# Minibinder design against the Heimdallarchaeum TrmB N-terminal domain-containing protein

Target sequence: MPIDRCFTKLPEVVKQGKRCDIFECLFGMKPIQVRIYFYSLKKPRHIIEIASFINRDRTTALRLTNDLIKKGLIKKTAKKLEKGGIKYSYSGVSEKKAKKMLLETLREMEHALNNFIELNWLKLEEEIEEELNEEIIF

Starting binder: SKKKVKRMILFFKHFFKILRKRLKKYKDKERAKMIYNAAKNLMEAYLTTHSGLSEEEVKEVIRAVFQ

Structure prediction before any mutation:
Amino acid sequence: MPIDRCFTKLPEVVKQGKRCDIFECLFGMKPIQVRIYFYSLKKPRHIIEIASFINRDRTTALRLTNDLIKKGLIKKTAKKLEKGGIKYSYSGVSEKKAKKMLLETLREMEHALNNFIELNWLKLEEEIEEELNEEIIF
Amino acid sequence: SKKKVKRMILFFKHFFKILRKRLKKYKDKERAKMIYNAAKNLMEAYLTTHSGLSEEEVKEVIRAVFQ
Repeated sequence: MPIDRCFTKLPEVVKQGKRCDIFECLFGMKPIQVRIYFYSLKKPRHIIEIASFINRDRTTALRLTNDLIKKGLIKKTAKKLEKGGIKYSYSGVSEKKAKKMLLETLREMEHALNNFIELNWLKLEEEIEEELNEEIIF
Repeated sequence: SKKKVKRMILFFKHFFKILRKRLKKYKDKERAKMIYNAAKNLMEAYLTTHSGLSEEEVKEVIRAVFQ
């Protein structure tokens, strides 16, 4: 979902008080994609199995699964058929790998937070208070 | 309150400025985008569910942080 779409739906989000689960939030998965991930983590799946599991047509299932491949959350494996052609199998990446991706995400957030920790908080508070006082017109 | 809003804007602007700088070094641009969006999603979830801000205040923070 594009970022600007999230902003245009802001009033709805605020009213509903939506919380996203950790897989949706931290991995950028839609709820249906969380289902695809765990379904394919249990064992490798063909796209027809995925489409049936999520109750969607093949094109939609493929689009959703390809997005997960792009994110590094599903691995696509080709199997050469005996009479020619290729059959693709889709596997959710291991829990260990997904946990490493999460830890990397949290580490990058920590580094970004560390710069805020190094700021002079009292000085920033005083600047905010001065700015608010200057906004009074009376 | 206006002070709470200004603190949030200040914090998130600093946070995302540095996060973007670090993520520019990533070779895997899709992974960098995932990390950035994870942080953004957490900020939006916090603002809408736990911050105590009004609708207008949430809009103000998001607008100021992301232009």

All structures and binding effects here are computed predictions, and none has been measured.

## Round 1: F15E

Swapping in F15E is predicted to leave the binder much weaker than the starting design, which remains the reference. In the binder's first helix, Phe15 rests against the target's Met109, Ala112 and Leu113. With glutamate, no reliable bound arrangement emerges, probably because burying a charge on this nonpolar patch is costly.

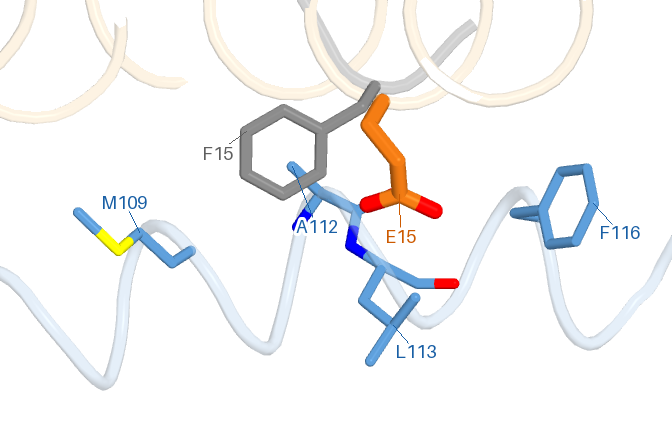
F15E overlaid on the earlier pose beside target Met109, Ala112, Leu113 and Phe116, with the old side chain gray, the new one orange and target residues blue. Here and below, any dashes link polar atoms that lie close in one sampled model; the text counts only contacts that most of the models share.

## Round 2: M8E

Here M8E raises predicted binding, and the variant becomes the reference. Neither methionine nor glutamate at this first-helix position keeps a lasting contact with the target, so the contacts do not explain the gain.

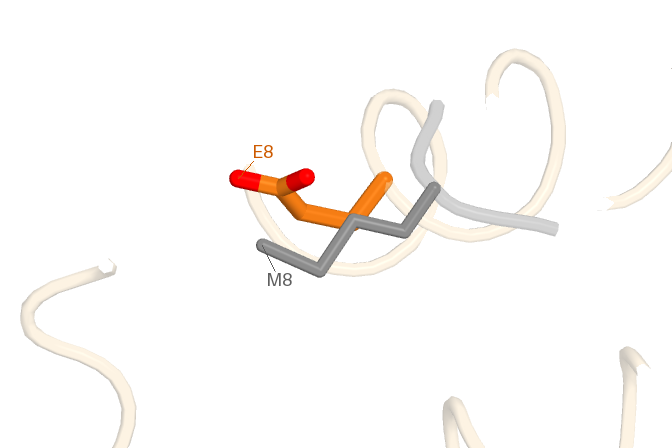
M8E, with no target residue near enough to draw.

## Round 3: L10V and F15Y

If we introduce L10V and F15Y, we see looser predicted binding, so both are dropped. In the first helix, Val10 keeps leucine's contact with target Leu124 and adds Ile128. Tyr15 retains phenylalanine's partners and hydrogen-bonds to the backbone of target Met109. Elsewhere, binder His14 gains target Leu124, while binder Asn41 loses target Lys18. This round alone cannot apportion the loss.

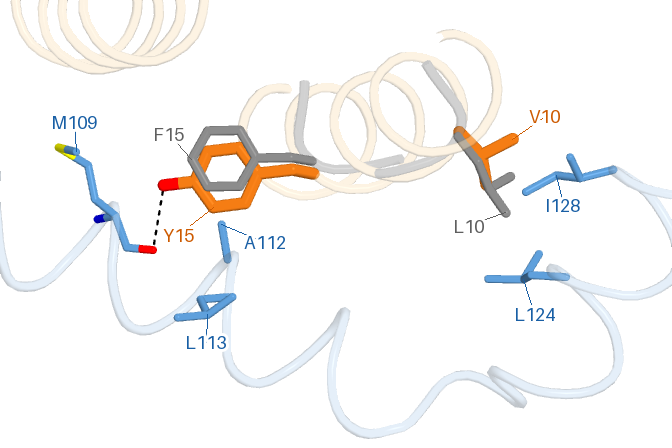
F15Y and L10V with target Met109, Ala112, Leu113, Leu124 and Ile128.

## Round 4: F15V

Predicted affinity after F15V stands far below that of the reference, which is kept. Again the binder finds no dependable pose. Valine is nonpolar, but it is probably too short to cover target Met109, Ala112 and Leu113 as the ring does, and its branched shape suits a helix less well.

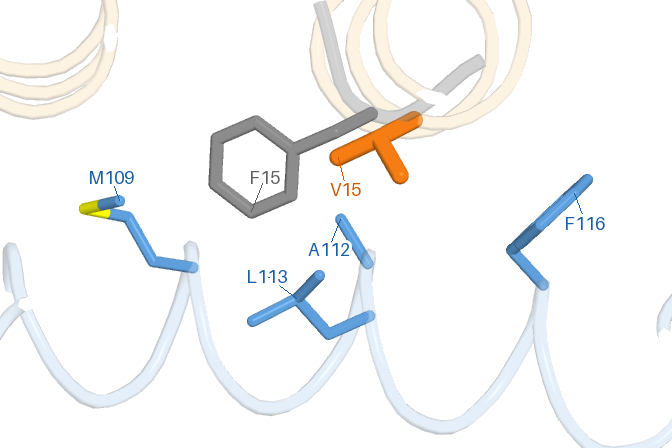
F15V with target Met109, Ala112, Leu113 and Phe116.

## Round 5: F15Y

Swapping in F15Y alone is expected to weaken the binder, and Phe15 stays. Tyrosine again keeps the ring's contacts and bonds to the backbone of target Met109, but binder Asn41, Glu44 and Thr48 all lose contacts with target Lys18. The hydroxyl may fit the nonpolar patch poorly and disturb how the binder sits. This edit could account for the round 3 loss without L10V.

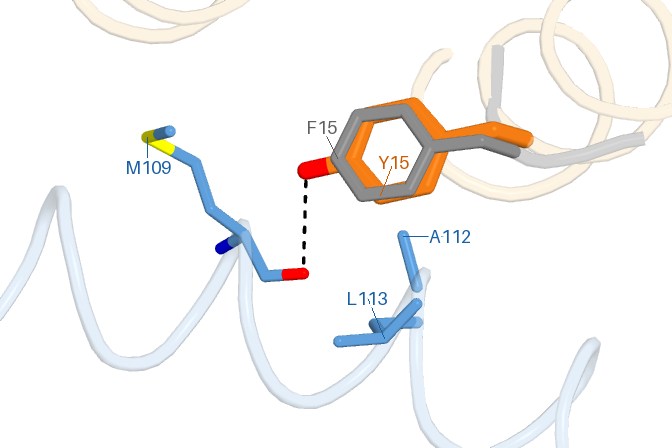
F15Y with target Met109, Ala112 and Leu113.

## Round 6: K6L and I18A

Here K6L and I18A together raise computed binding, and both enter the reference. Binder Leu6 gives up lysine's salt bridges to target Glu131 and Glu135 but lies against Ile128, Glu131 and Leu132. Further along the first helix, Ala18 touches target Ala112 and Asn115, as isoleucine did. Leucine may suit its largely nonpolar neighbours, and alanine favors helices, but neither edit can be credited separately.

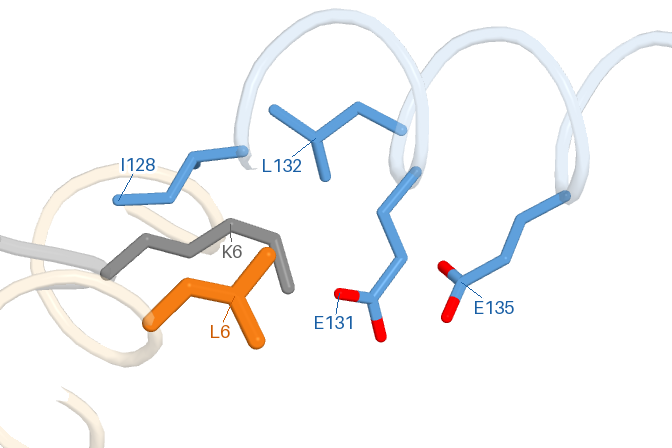
K6L with target Ile128, Glu131, Leu132 and Glu135.

## Round 7: A18S and N41Q

If we introduce A18S and N41Q, the prediction is much looser binding, and neither is kept. Binder Ser18 stays on target Ala112 and now hydrogen-bonds to Asn115. In the second helix, Asn41 had bonded to target Lys18 and the backbone of Cys25, whereas the longer Gln41 only grazes Glu24 and Cys25. Those lost bonds are a plausible cause, though serine may contribute.

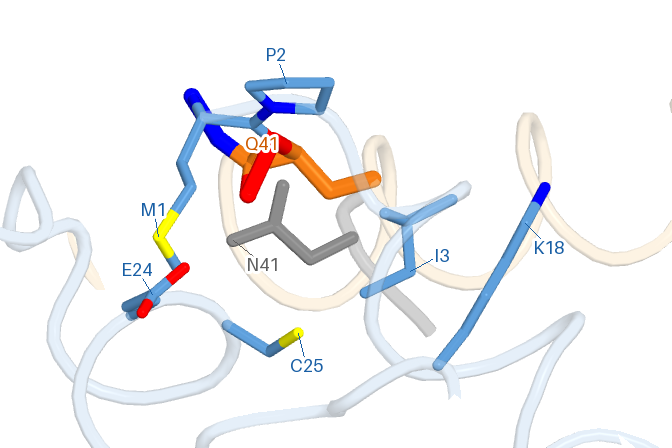
N41Q with target Met1, Pro2, Ile3, Lys18, Glu24 and Cys25.

## Round 8: K2R

Predicted affinity after K2R stands about level with that of the reference, so Lys2 stays. At the binder's N-terminal tip, arginine keeps the contact with target Leu132 and adds a salt bridge to Glu135. An ion pair at the edge of the interface probably gains little over contact with water.

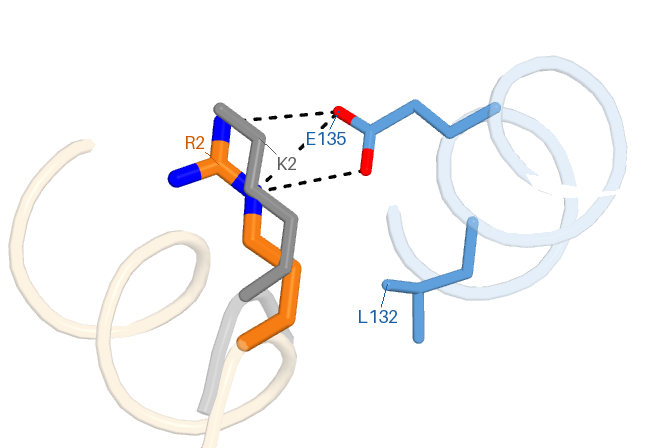
K2R with target Leu132 and Glu135.

## Round 9: A45S

Swapping in A45S is predicted to leave binding about as good, and the reference is unchanged. Ala45, in the second helix, sits against target Lys18, which serine only brushes. Binder Met34 also loses target Phe27. Neither change seems to cost much here.

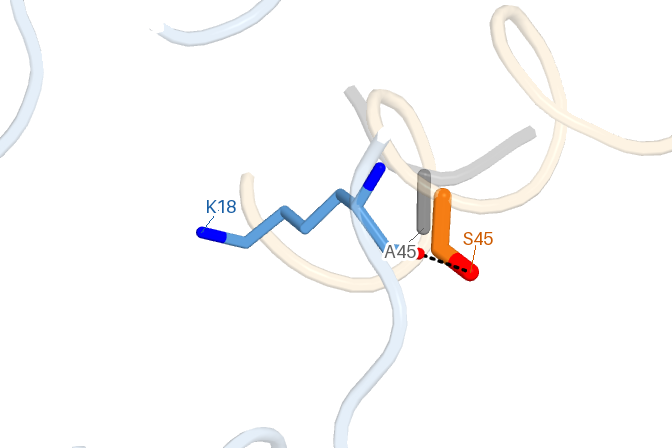
A45S with target Lys18.

## Round 10: R7W

Here R7W raises predicted binding and is carried forward. Arg7, in the first helix, formed a salt bridge with target Glu125 and touched Ile128. Tryptophan spreads across Phe116, Trp121, Leu124, Glu125 and Ile128, and hydrogen-bonds to Glu125. The indole likely wins by covering a nonpolar surface that arginine left mostly unused, while still offering the glutamate a partner.

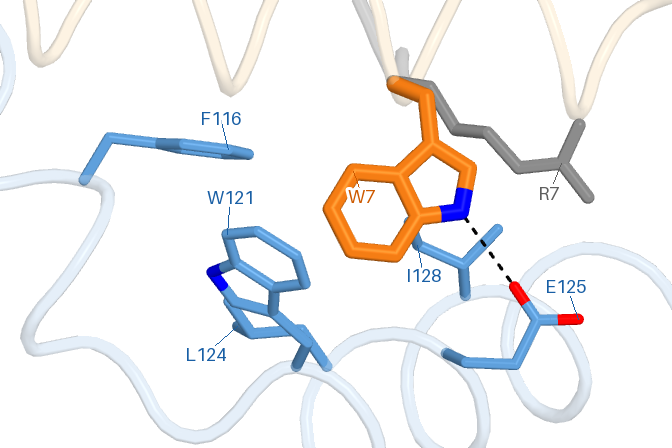
R7W with target Phe116, Trp121, Leu124, Glu125 and Ile128.

## Round 11: K59R

If we introduce K59R, computed binding holds steady, and the edit is not adopted. Neither side chain at this third-helix position engages the target consistently, and the charge is unchanged, so little effect would be expected.

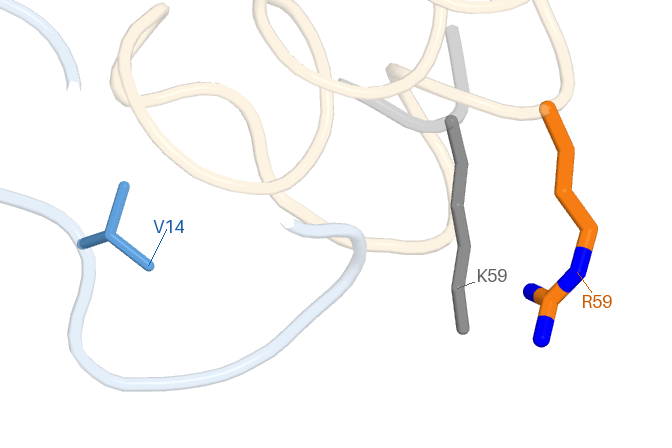
K59R with target Val14.

## Round 12: I35D

Modelled affinity after I35D stands far below that of the reference, so Ile35 stays. From the second helix, isoleucine lies across target Glu104, Thr105 and Glu108. Aspartate reaches only Thr105, with a hydrogen bond, and binder Tyr26 loses Glu104. The likely trouble is lost nonpolar cover combined with a negative charge near two glutamates.

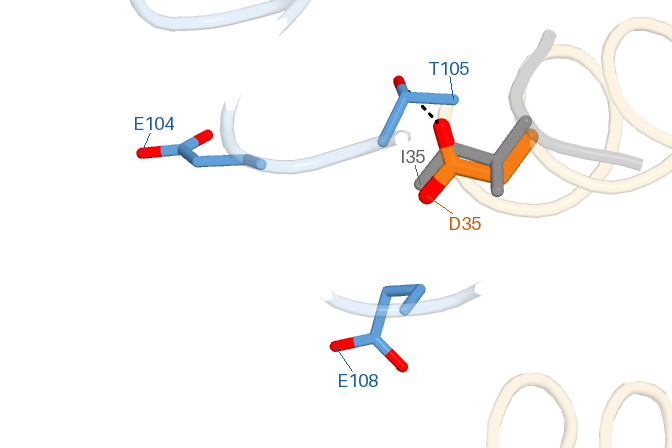
I35D with target Glu104, Thr105 and Glu108.

## Round 13: K24R and M34F

Swapping in K24R and M34F is predicted to leave a much weaker binder, and both are discarded. Binder position 24 has no stable target contact either way. In the second helix, Phe34 keeps methionine's partners, target Phe27, Lys71 and Met101, and adds Leu73, but the binder shifts. Its Trp7 loses target Trp121, and its Arg31 and Asn41 lose hydrogen bonds to target Thr105 and Cys25, respectively. The rigid ring may be too bulky, although it is not tested alone.

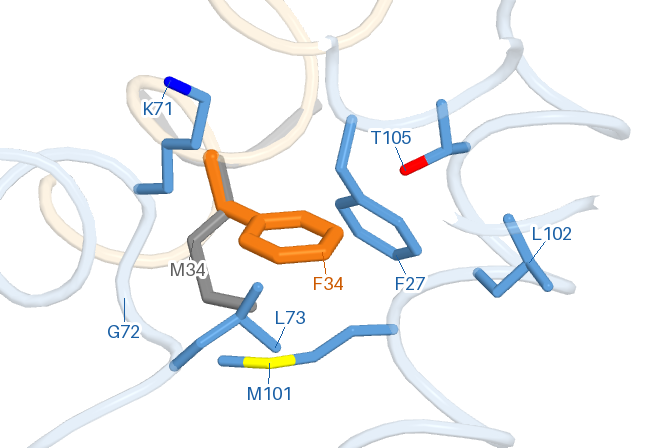
M34F, with the old binder overlaid on the new pose, beside target Phe27, Lys71, Gly72, Leu73, Met101, Leu102 and Thr105.

## Round 14: Y36A and T49L

Here Y36A and T49L lower predicted binding, leaving the reference in place. Both lie in the second helix, where position 36 holds no regular target contact before or after. Thr49 touched target Gly17, whereas leucine meets Val13, and binder Glu44 loses its salt bridge to target Lys18. Leucine may unsettle the fit to this target loop, or removing tyrosine may affect the binder's own fold.

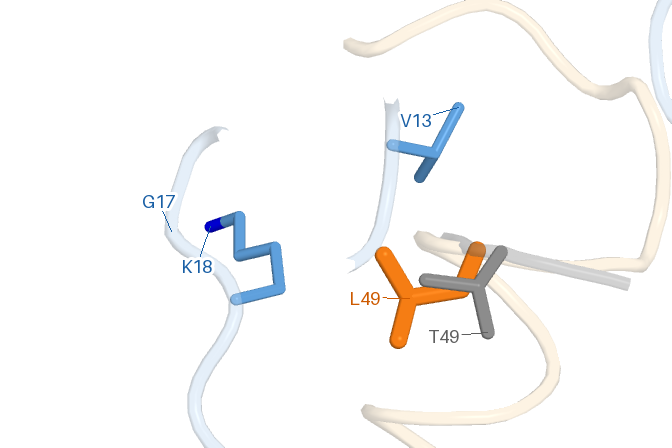
T49L with target Val13, Gly17 and Lys18.

## Round 15: F15M

If we introduce F15M, we see steady predicted binding, and Phe15 is retained. Methionine reaches target Met109 and Leu113 but not Ala112, while binder Ala45 picks up target Cys20. Set beside glutamate, valine and tyrosine, this suggests the site needs a large nonpolar side chain, not necessarily an aromatic one.

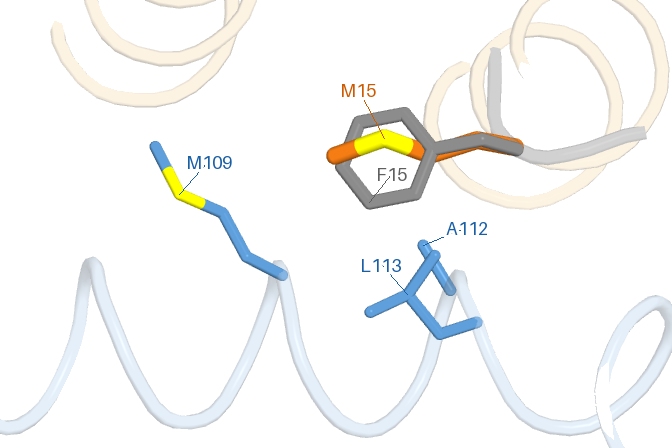
F15M with target Met109, Ala112 and Leu113.

## Round 16: Y26E and I35M

Predicted affinity after Y26E and I35M stands far below that of the reference, and neither is carried forward. Tyr26, in the loop between the binder's first two helices, lay against target Glu104 and Glu108 and hydrogen-bonded to both. Glutamate loses all of this and may be repelled. Met35 keeps isoleucine's three partners, so suspicion falls on Y26E, though the pairing leaves that unproven.

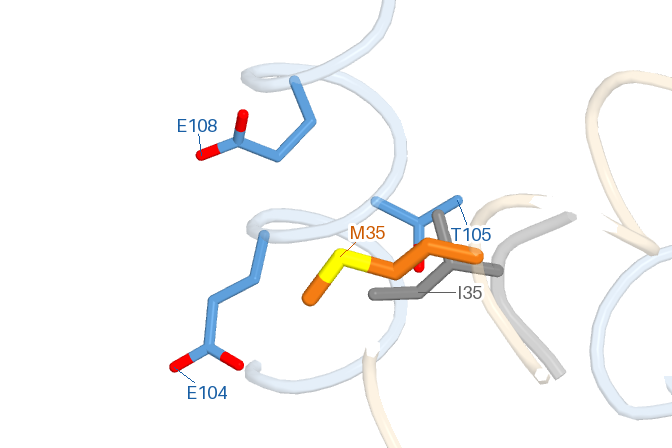
I35M with target Glu104, Thr105 and Glu108.

## Round 17: W7D

Swapping in W7D is expected to weaken the binder, so Trp7 stays. Aspartate gives up the indole's broad contact and puts a negative charge close to target Glu125. Binder Lys3 also loses its salt bridge to target Glu129, and binder Ile35 loses target Glu104. As in round 10, nonpolar coverage and a compatible partner for Glu125 appear to matter.

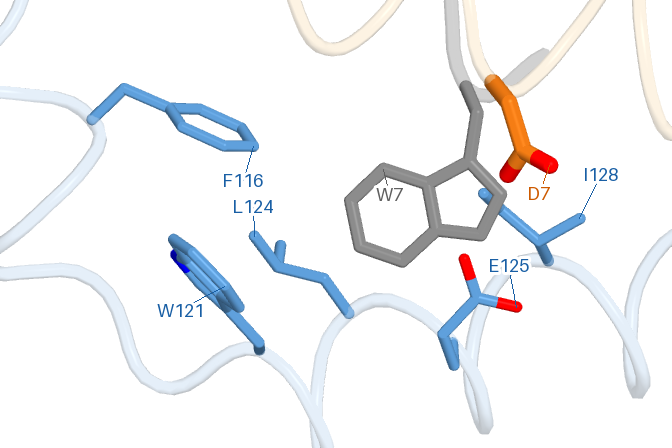
W7D with target Phe116, Trp121, Leu124, Glu125 and Ile128.

## Round 18: R22Q

Here R22Q keeps predicted binding steady, and the reference stands. Late in the first helix, Arg22 forms a salt bridge with target Glu108 and leans on His111. Glutamine keeps His111, touches Ala112, and hydrogen-bonds to Glu108 and to the backbone at Glu108 and Ala112. These neutral bonds apparently make up for the ion pair.

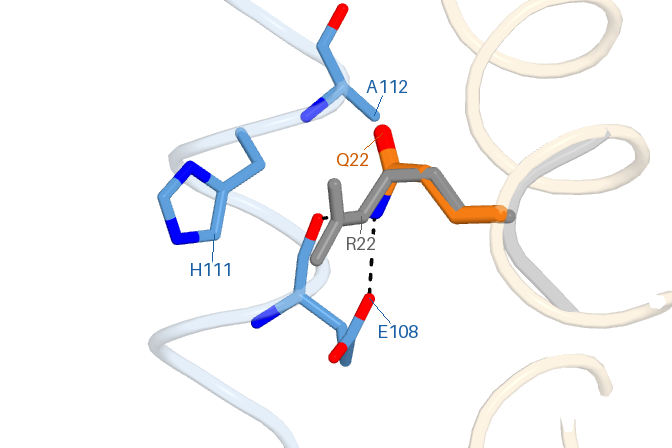
R22Q with target Glu108, His111 and Ala112.

## What the target wants

The best design is the round 10 reference, carrying K6L, R7W, M8E and I18A. It is predicted to bind far better than the starting design, with a confidently modelled interface.

Final binder: SKKKVLWEILFFKHFFKALRKRLKKYKDKERAKMIYNAAKNLMEAYLTTHSGLSEEEVKEVIRAVFQ

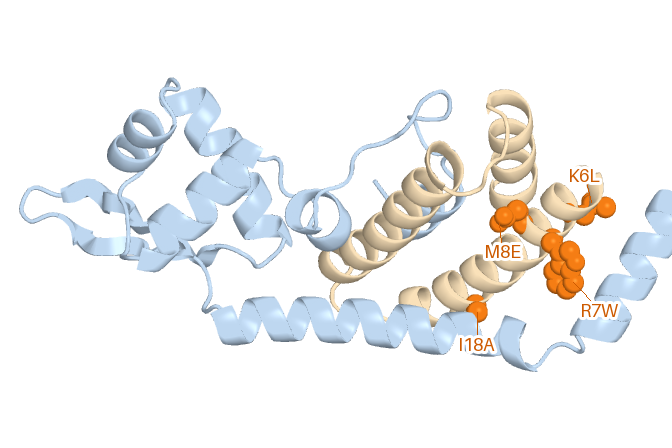
The final complex, with the target pale blue, the binder pale orange and side chains that differ from the start as orange spheres.

The predictions favor a nonpolar face on the binder's first helix. Position 15 does best with phenylalanine or methionine against target Met109 and Leu113, and position 7 with tryptophan over target Phe116, Trp121, Leu124 and Ile128. Binder Leu6 and Ala18 are favored as a pair, and Glu8 helps for reasons the contacts do not reveal.

Around target Glu104, Thr105 and Glu108, the models favor nonpolar cover from binder Ile35 and hydrogen-bond donors such as binder Tyr26 and arginine or glutamine at 22. They also support keeping binder Met34, Asn41 and Thr49, although the evidence for these and for Tyr26 comes from paired edits.

The predictions argue against acidic residues at binder positions 7, 15, 35 and probably 26, against valine or tyrosine at 15, and tentatively against a rigid ring at 34. An added salt bridge at the binder's tip brings no clear predicted gain.